# Design review: a minibinder against RlpA

The target is the probable endolytic peptidoglycan transglycosylase RlpA from Verrucomicrobiaceae.

Target sequence: MRLPILAPVVVLLASCGTPPPVPSTAPSPTVVETQHGIASIYMDRRTASGERFHAGALTAAHRNWPMGTLVRCTHIHTGRSVVVRINDRGPYMRGRVIDLTPAAASSIGLTRGHGLCRVRIERLR

Starting binder sequence: LEETMARAIEAHKRGDEEAVRGYLRELARMQPGVFAPLQEAAEEQIEDPEESKRLMGIVLDFIEEQQ

Backbone model:
């Protein structure tokens, strides 16, 4: 005597109750270069890319990384990070690796009262 | 302000880190953002880049201790 078992409960478990959560697979950005040094806060009128300077933008100056490069800047002491877009050139002072807008600096705990901090910067792809 | 920065640099040149830290404390009380101009003064007044780098190490350590 055949028992046709044509409705496996597995189908109901797979789709009926709750849709499975989509696993978070957002890949981390690839770090293609890392530098360590001093970050400062800068106040310009014009950027080397031709963009106007905006103190509230998440942008930065770097000596030679391509314009439009995304850079993760980590304040070594606070451990906070911000991602900025390179739109300017400099700084040229020894030991300085990046100049941050006031908004970008504030987000990682680089205070105007100190004006400098140690950072790690990571060029992202 | 410039006088205190010059005293800090001169104290560093003579190896007196305790005096350097005393002047950094004075500078911090005088004006927000003073340590960026201090680095600029140090680059102008200290010919040896490694000596200037050592002073900036002391400055950055001082800043971190205040947090």
């Amino acid at each position: 005597m055949r028992l046709p078992i044509l409705a496996p409960v597995v189908v109901l478990l797979a789709s009926c109750g709750t849709p499975p959560p989509v696993p978070s697979t957002a890949p981390s950005p690839t770090v293609v270069e890392t530098q360590h040094g001093i970050a400062s806060i800068y106040m310009d009128r014009r950027t080397a890319s031709g963009e106007r300077f905006h103190a509230g933008a998440l942008t930065a100056a770097h000596r030679n990384w391509p314009m439009g490069t995304l850079v993760r800047c980590t304040h070594i002491h606070t451990g906070r990070s911000v991602v900025v877009r390179i739109n300017d050139r400099g700084p040229y002072m020894r030991g300085r690796v990046i100049d941050l807008t006031p908004a970008a600096a504030s987000s990682i705990g680089l205070t105007r009262g100190h004006g400098l901090c140690r950072v790690r910067i990571e060029r992202l792809r | 302000l410039e006088e205190t920065m010059a005293r800090a640099i001169e104290a560093h040149k003579r190896g007196d880190e305790e005096a350097v830290r005393g002047y950094l404390r004075e500078l911090a009380r005088m004006q927000p953002g003073v340590f960026a101009p201090l680095q600029e003064a140090a680059e102008e007044q200290i010919e040896d880049p490694e000596e200037s780098k050592r002073l900036m190490g002391i400055v950055l350590d001082f800043i971190e201790e205040q947090q």

Every structure and binding outcome here comes from prediction, and none has been measured.

## Trial 1

For the Phe35Val, Glu43Ser and Ile63Val variant, we'd expect binding to be much weaker than that of the current lead, the starting design. In the lead, binder Glu43 lies against target Met93 and forms a salt bridge with target Arg94, while binder Phe35 and Ile63 rest on target His114. The variant has no reliable docked structure. Lost charge pairing and reduced packing could both contribute.

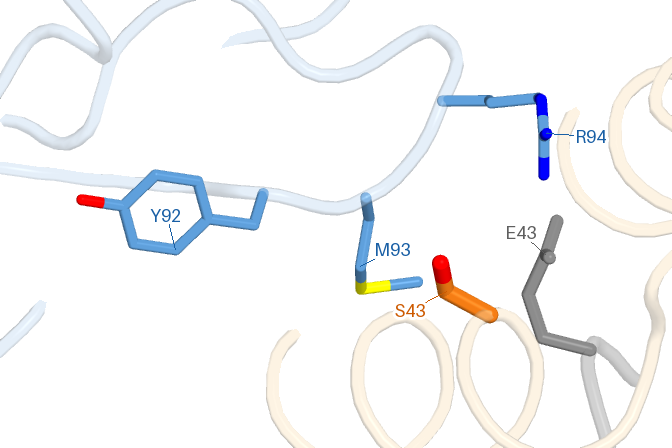
Glu43Ser beside target Tyr92, Met93 and Arg94, with the old side chain in gray, the new in orange and target residues in blue. The close-ups each come from a single predicted structure, whose polar contacts are dashed; the text counts only contacts that most of the models share.

## Trial 2

Predicted affinity (Pro32Ala, Leu60Pro): a steep decline from the current lead. Binder Pro32 only grazes the target, whereas Leu60, in binder helix 4, sits against target Ile38, Leu116, Cys117 and Arg118. The variant cannot be placed with confidence. Leu60Pro is the likelier cause, since proline both removes hydrophobic reach and disrupts a helix.

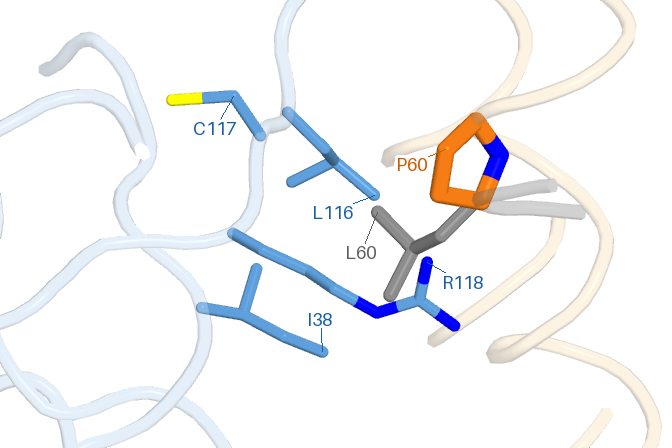
Leu60Pro overlaid on the lead's pose, with target Ile38, Leu116, Cys117 and Arg118.

## Trial 3

With Ala36Ile, Glu43Asp and Leu60Ile, the binder is predicted to fall far short of the current lead. No dependable binding mode emerges. Binder Ala36 lies close to the target, touching Leu116 and hydrogen-bonding through its backbone to Arg96. Isoleucine branches near the backbone and may fit poorly there or in place of Leu60. Aspartate keeps the charge that pairs with target Arg94, with less reach. These effects cannot be separated here.

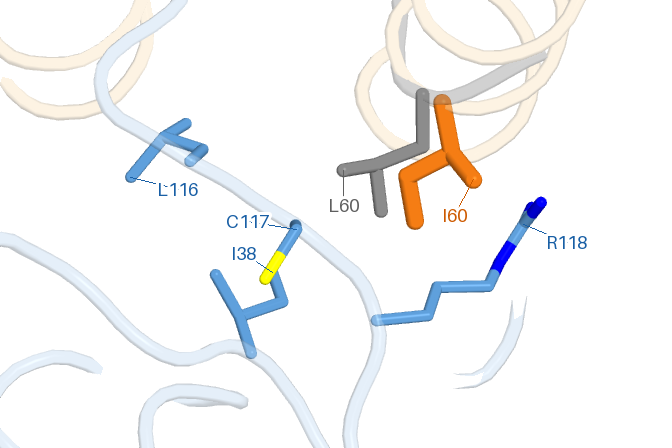
Leu60Ile overlaid on the lead's pose, with target Ile38, Leu116, Cys117 and Arg118.

## Trial 4

For the Arg29Gln, Ser52Tyr and Gly57Asn variant, we'd expect binding to be stronger than the current lead's. Binder Ser52 has no lasting contact, but tyrosine reaches target Arg94, lying against it and hydrogen-bonding to its backbone. Binder Asn57 hydrogen-bonds to target Arg118, as the glycine backbone does in the lead, and may also make helix 4 less flexible. Binder position 29 stays clear of the target.

Elsewhere, the backbones of binder Glu43 and Ile46 gain bonds to target Arg94, and binder Phe35 meets target Leu116, although some contact with target Arg96 is lost. A closer hold on Arg94 plausibly explains the gain, but no edit is isolated. All three carry forward in the new lead.

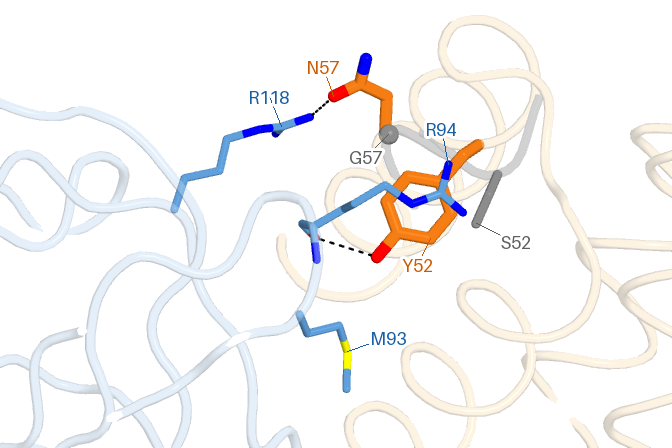
Ser52Tyr and Gly57Asn with target Met93, Arg94 and Arg118.

## Trial 5

Predicted affinity (Glu40Gln, Ile63Ala, Glu64Lys): a large drop from the current lead. In the lead, binder Glu40 touches target Met93, Ile63 covers target His114, and Glu64 pairs with target Arg118. The variant yields no trustworthy complex. Lysine would put a positive charge beside that arginine, so repulsion is a reasonable suspect, along with the packing that alanine gives up.

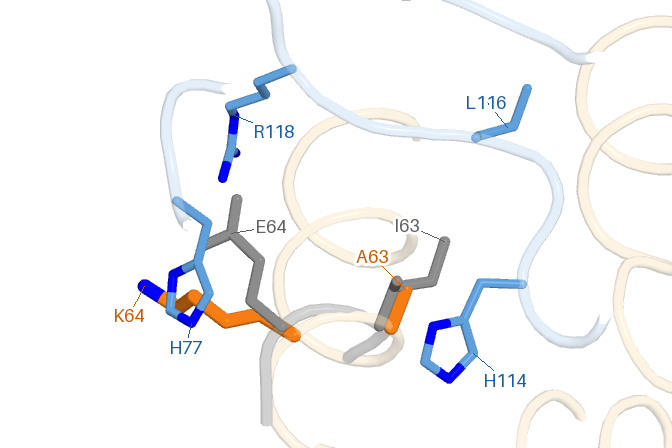
Glu64Lys and Ile63Ala overlaid on the lead's pose, with target His77, His114, Leu116 and Arg118.

## Trial 6

With Pro37Leu and Glu43Asp, the binder is predicted to outperform the current lead. Binder Asp43 keeps glutamate's contacts with target Met93 and Arg94, including the salt bridge, and adds a hydrogen bond to the Arg94 backbone. Binder position 37 has no persistent contact before or after, but nearby Ala36 and Gln39 regain their backbone bond and packing, respectively, with target Arg96.

The shorter acid may fit this target loop better, and removing proline may regularize binder helix 3. Both edits carry forward in the new lead. In hindsight, the isoleucines are the likelier problem in trial 3.

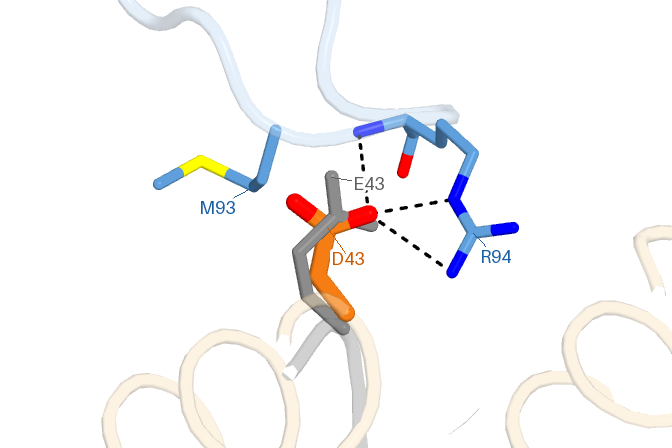
Glu43Asp with target Met93 and Arg94.

## Trial 7

For the Ala42Val and Leu60Phe variant, we'd expect binding to be far weaker than the current lead's. Binder position 42 only brushes target Arg94 either way. Phe60 keeps leucine's partners and adds target Leu116, but binder Met56 leaves target Ile38, Phe35 leaves target Leu116, and Asp43 loses its bond to the target Arg94 backbone. The ring may displace its neighbours, though the contacts do not fully explain so large a loss.

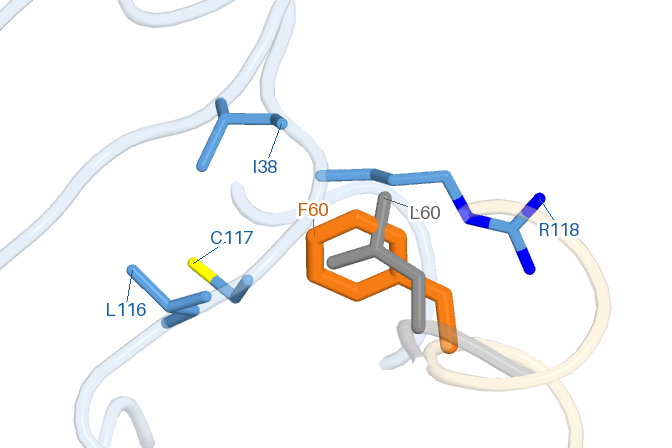
Leu60Phe with target Ile38, Leu116, Cys117 and Arg118.

## Trial 8

Predicted affinity (Met5Lys, Tyr52Phe, Asn57Asp): a sharp decline from the current lead. The variant's placement is uncertain. Phenylalanine lacks the hydroxyl with which binder Tyr52 presumably bonds to the target Arg94 backbone. Met5Lys is away from the interface and could disturb the binder's fold. Asp57 would seem to suit target Arg118, but any benefit is hidden in this combination.

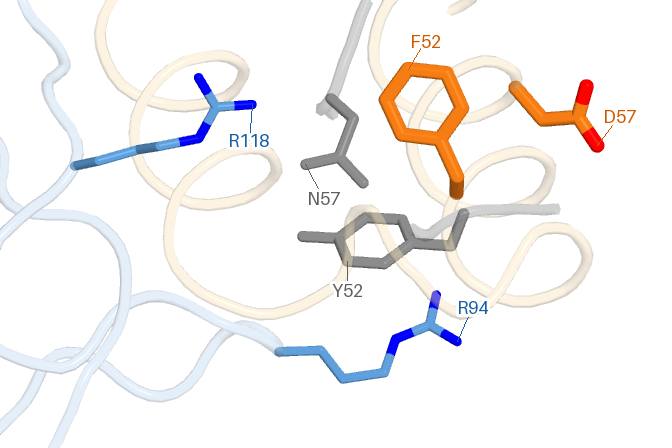
Tyr52Phe and Asn57Asp overlaid on the lead's pose, with target Arg94 and Arg118.

## Trial 9

With Asp43Leu, Leu60Met and Ile63Ala, the binder is predicted to underperform the current lead by a wide margin. No convincing complex forms in the model. Leucine cannot reproduce the salt bridge from binder Asp43 to target Arg94, methionine is a more flexible partner for target Ile38, and alanine offers target His114 little surface. Any of these could matter.

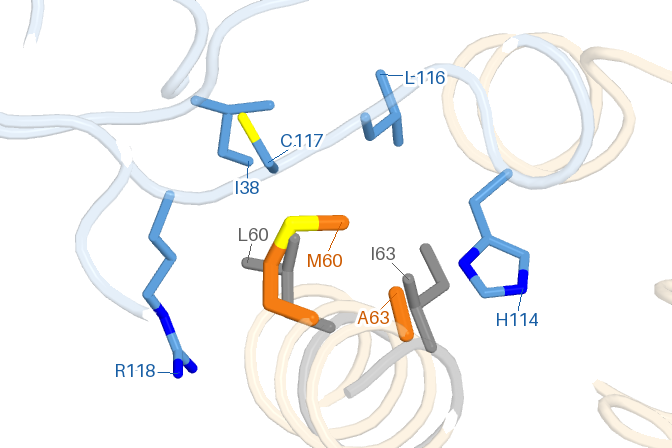
Leu60Met and Ile63Ala with target Ile38, His114, Leu116, Cys117 and Arg118.

## Trial 10

For the Tyr52Gln and Glu64Ser variant, we'd expect binding to be much weaker than the current lead's. Binder Gln52 scarcely reaches target Arg94, losing tyrosine's packing and hydrogen bond, and binder Asp43 also loses hydrogen bonds there. Binder Ser64 still touches target His77 and gains a backbone bond to it, but the salt bridge to target Arg118 is gone. Loosening the hold on both arginines probably accounts for the loss.

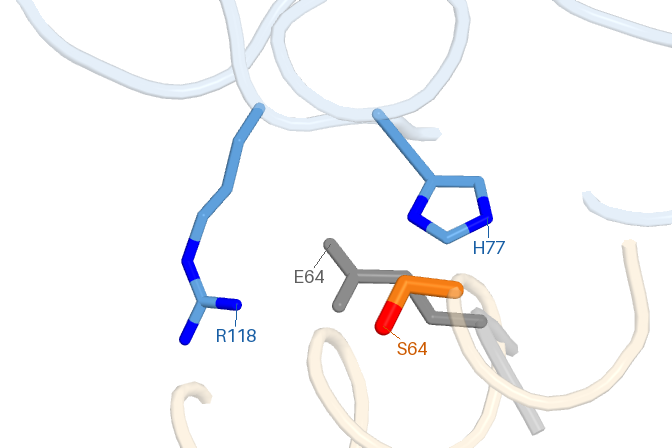
Glu64Ser with target His77 and Arg118.

## Trial 11

Predicted affinity (Asp43Ser, Asp48Gln, Leu60Ala): a major decline from the current lead. The model cannot settle on a bound arrangement. Binder Asp48 is peripheral in the lead, so suspicion falls on the other edits: serine removes the charge facing target Arg94, and alanine is probably too short to cover target Ile38 and Cys117.

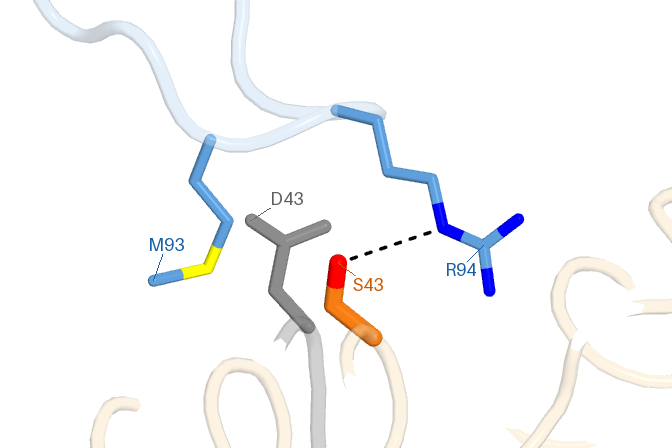
Asp43Ser with target Met93 and Arg94.

## Trial 12

With Ala36Met, Asn57Pro and Asp61Leu, the binder is predicted to fare far worse than the current lead. In the lead, target Arg118 has a hydrogen bond with binder Asn57 and a salt bridge with binder Asp61. Neither replacement can supply those, and proline may distort helix 4. Without a reliable pose, the effect of methionine near target Arg96 is unknown.

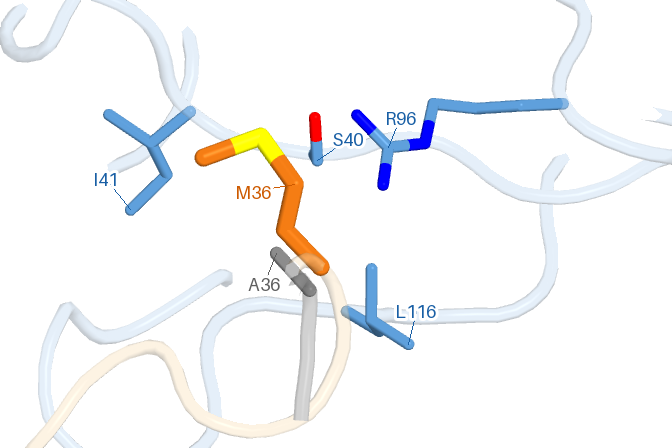
Ala36Met overlaid on the lead's pose, with target Ser40, Ile41, Arg96 and Leu116.

## Trial 13

For the Gln45Ala and Tyr52His variant, we'd expect binding to be weaker than the current lead's. Binder position 45 makes no stable contact in either form. His52 still lies against target Arg94 but lacks the bond to its backbone, and binder Asp43 loses its packing there. This suggests that a smaller ring does part of tyrosine's job, while the hydrogen bond needs the longer reach.

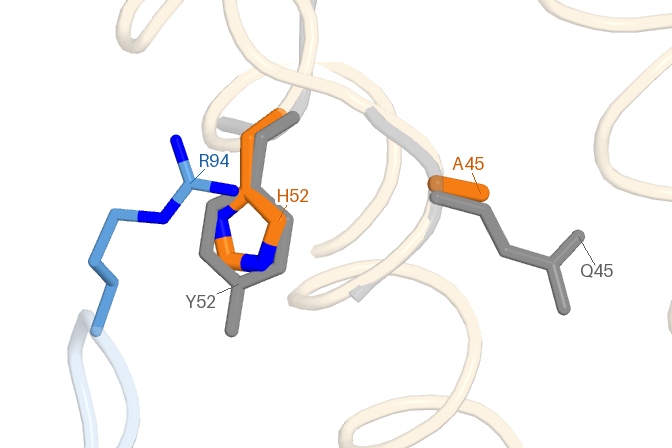
Tyr52His and Gln45Ala with target Arg94.

## Trial 14

Predicted affinity (Ala36Phe, Asp43Ser): a decline from the current lead. Binder Phe36 keeps the backbone bond to target Arg96 and adds packing against target Ser40 and Arg96, so a large residue can fit here. Binder Ser43 still hydrogen-bonds to target Arg94 but gives up the salt bridge and packing with it, and binder Glu47 loses its backbone bond there. The ring's added contact apparently does not compensate.

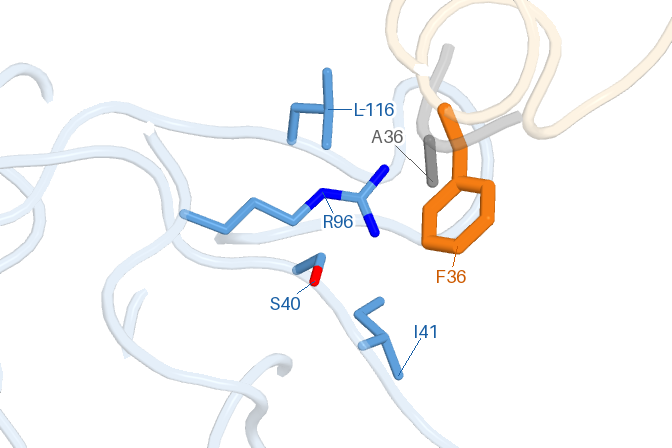
Ala36Phe with target Ser40, Ile41, Arg96 and Leu116.

## Trial 15

With Leu60Ala, Ile63Val and Glu64His, the binder is predicted to trail the current lead badly. It has no credible docked position. The edits trim the side chains facing target Ile38 and His114 and remove an acid paired with target Arg118. All lie on one face of binder helix 4, so their costs may accumulate.

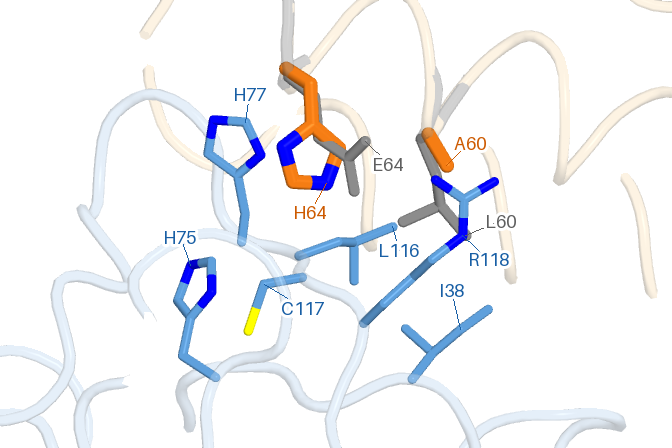
Glu64His and Leu60Ala overlaid on the lead's pose, with target Ile38, His75, His77, Leu116, Cys117 and Arg118.

## Trial 16

For the Asp48Asn and Tyr52Lys variant, we'd expect binding to be far weaker than the current lead's. Neither new residue holds a contact with the target, so tyrosine's grip on target Arg94 disappears. Binder Gln39 and Asp43 also lose hydrogen bonds to that arginine. Both edits make this part of the binder more positive, which likely compounds the loss of the ring.

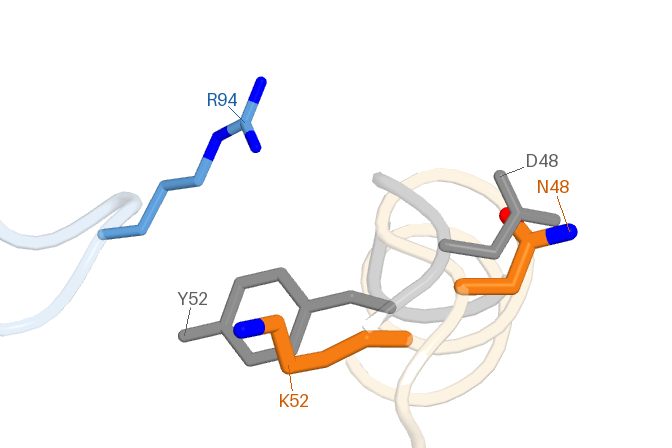
Tyr52Lys and Asp48Asn with target Arg94.

## Trial 17

Predicted affinity (Phe35Met, Asp43His, Glu64His): a large decline from the current lead. Binder Met35 only skims target Leu116, where phenylalanine sits against it. His43 and His64 keep packing and form hydrogen bonds with target Arg94 and His77, respectively, but the salt bridges to target Arg94 and Arg118 are lost. Mostly neutral histidine appears a poor substitute for these acids, though Phe35Met may share the blame.

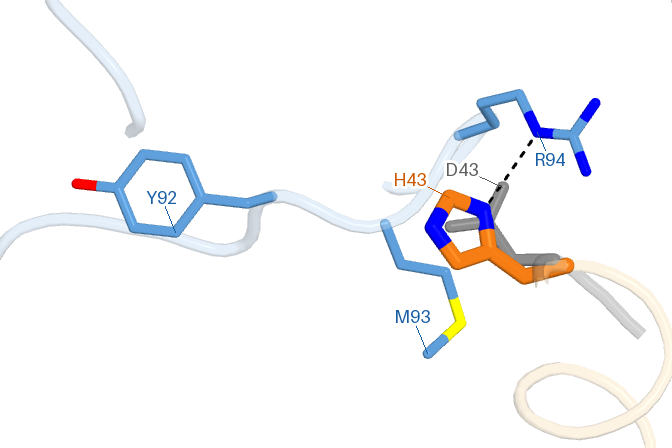
Asp43His with target Tyr92, Met93 and Arg94.

## The final design

The best design is the lead from trial 6, predicted to bind far better than the start. It carries Arg29Gln, Pro37Leu, Glu43Asp, Ser52Tyr and Gly57Asn.

Final sequence: LEETMARAIEAHKRGDEEAVRGYLRELAQMQPGVFALLQEAADEQIEDPEEYKRLMNIVLDFIEEQQ

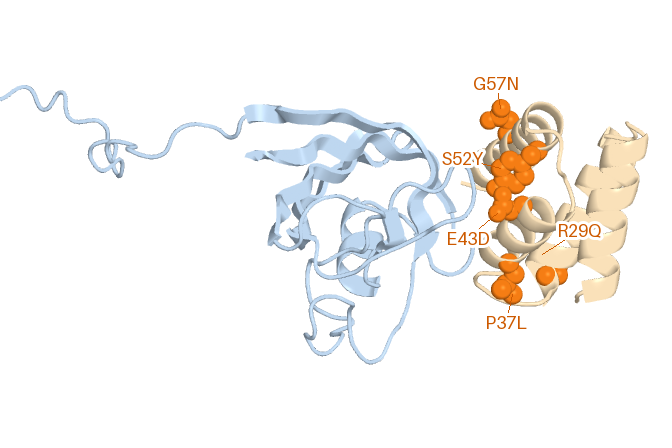
The final complex, with the target in pale blue, the binder in pale orange and side chains that differ from the start as orange spheres.

## What this target wants

The predictions favor a binder that engages target Arg94 and Arg118 with both acids and close packing. Every trial combines edits, so preferences at single positions remain inferences.

Around target Arg94, they favor aspartate at binder position 43 and tyrosine at 52, which together supply charge pairing, packing and hydrogen bonds to the target backbone. Binder Gln39 and the Ala36 backbone extend this network to target Arg96, perhaps helped by having no proline at 37.

Around target Arg118, they favor binder Asn57 as a hydrogen-bond partner, acids at 61 and 64, and leucine at 60 against target Ile38 and Cys117. Binder Phe35 and Ile63 add hydrophobic cover for target Leu116 and His114.

The predictions disfavor variants that neutralize the salt-bridging acids, put lysine near either arginine, replace Tyr52, shrink Phe35 or Ile63, or introduce proline into the contact face of helix 4. Every variant that replaces Leu60 is also predicted to bind much more weakly, even when the substitute is hydrophobic.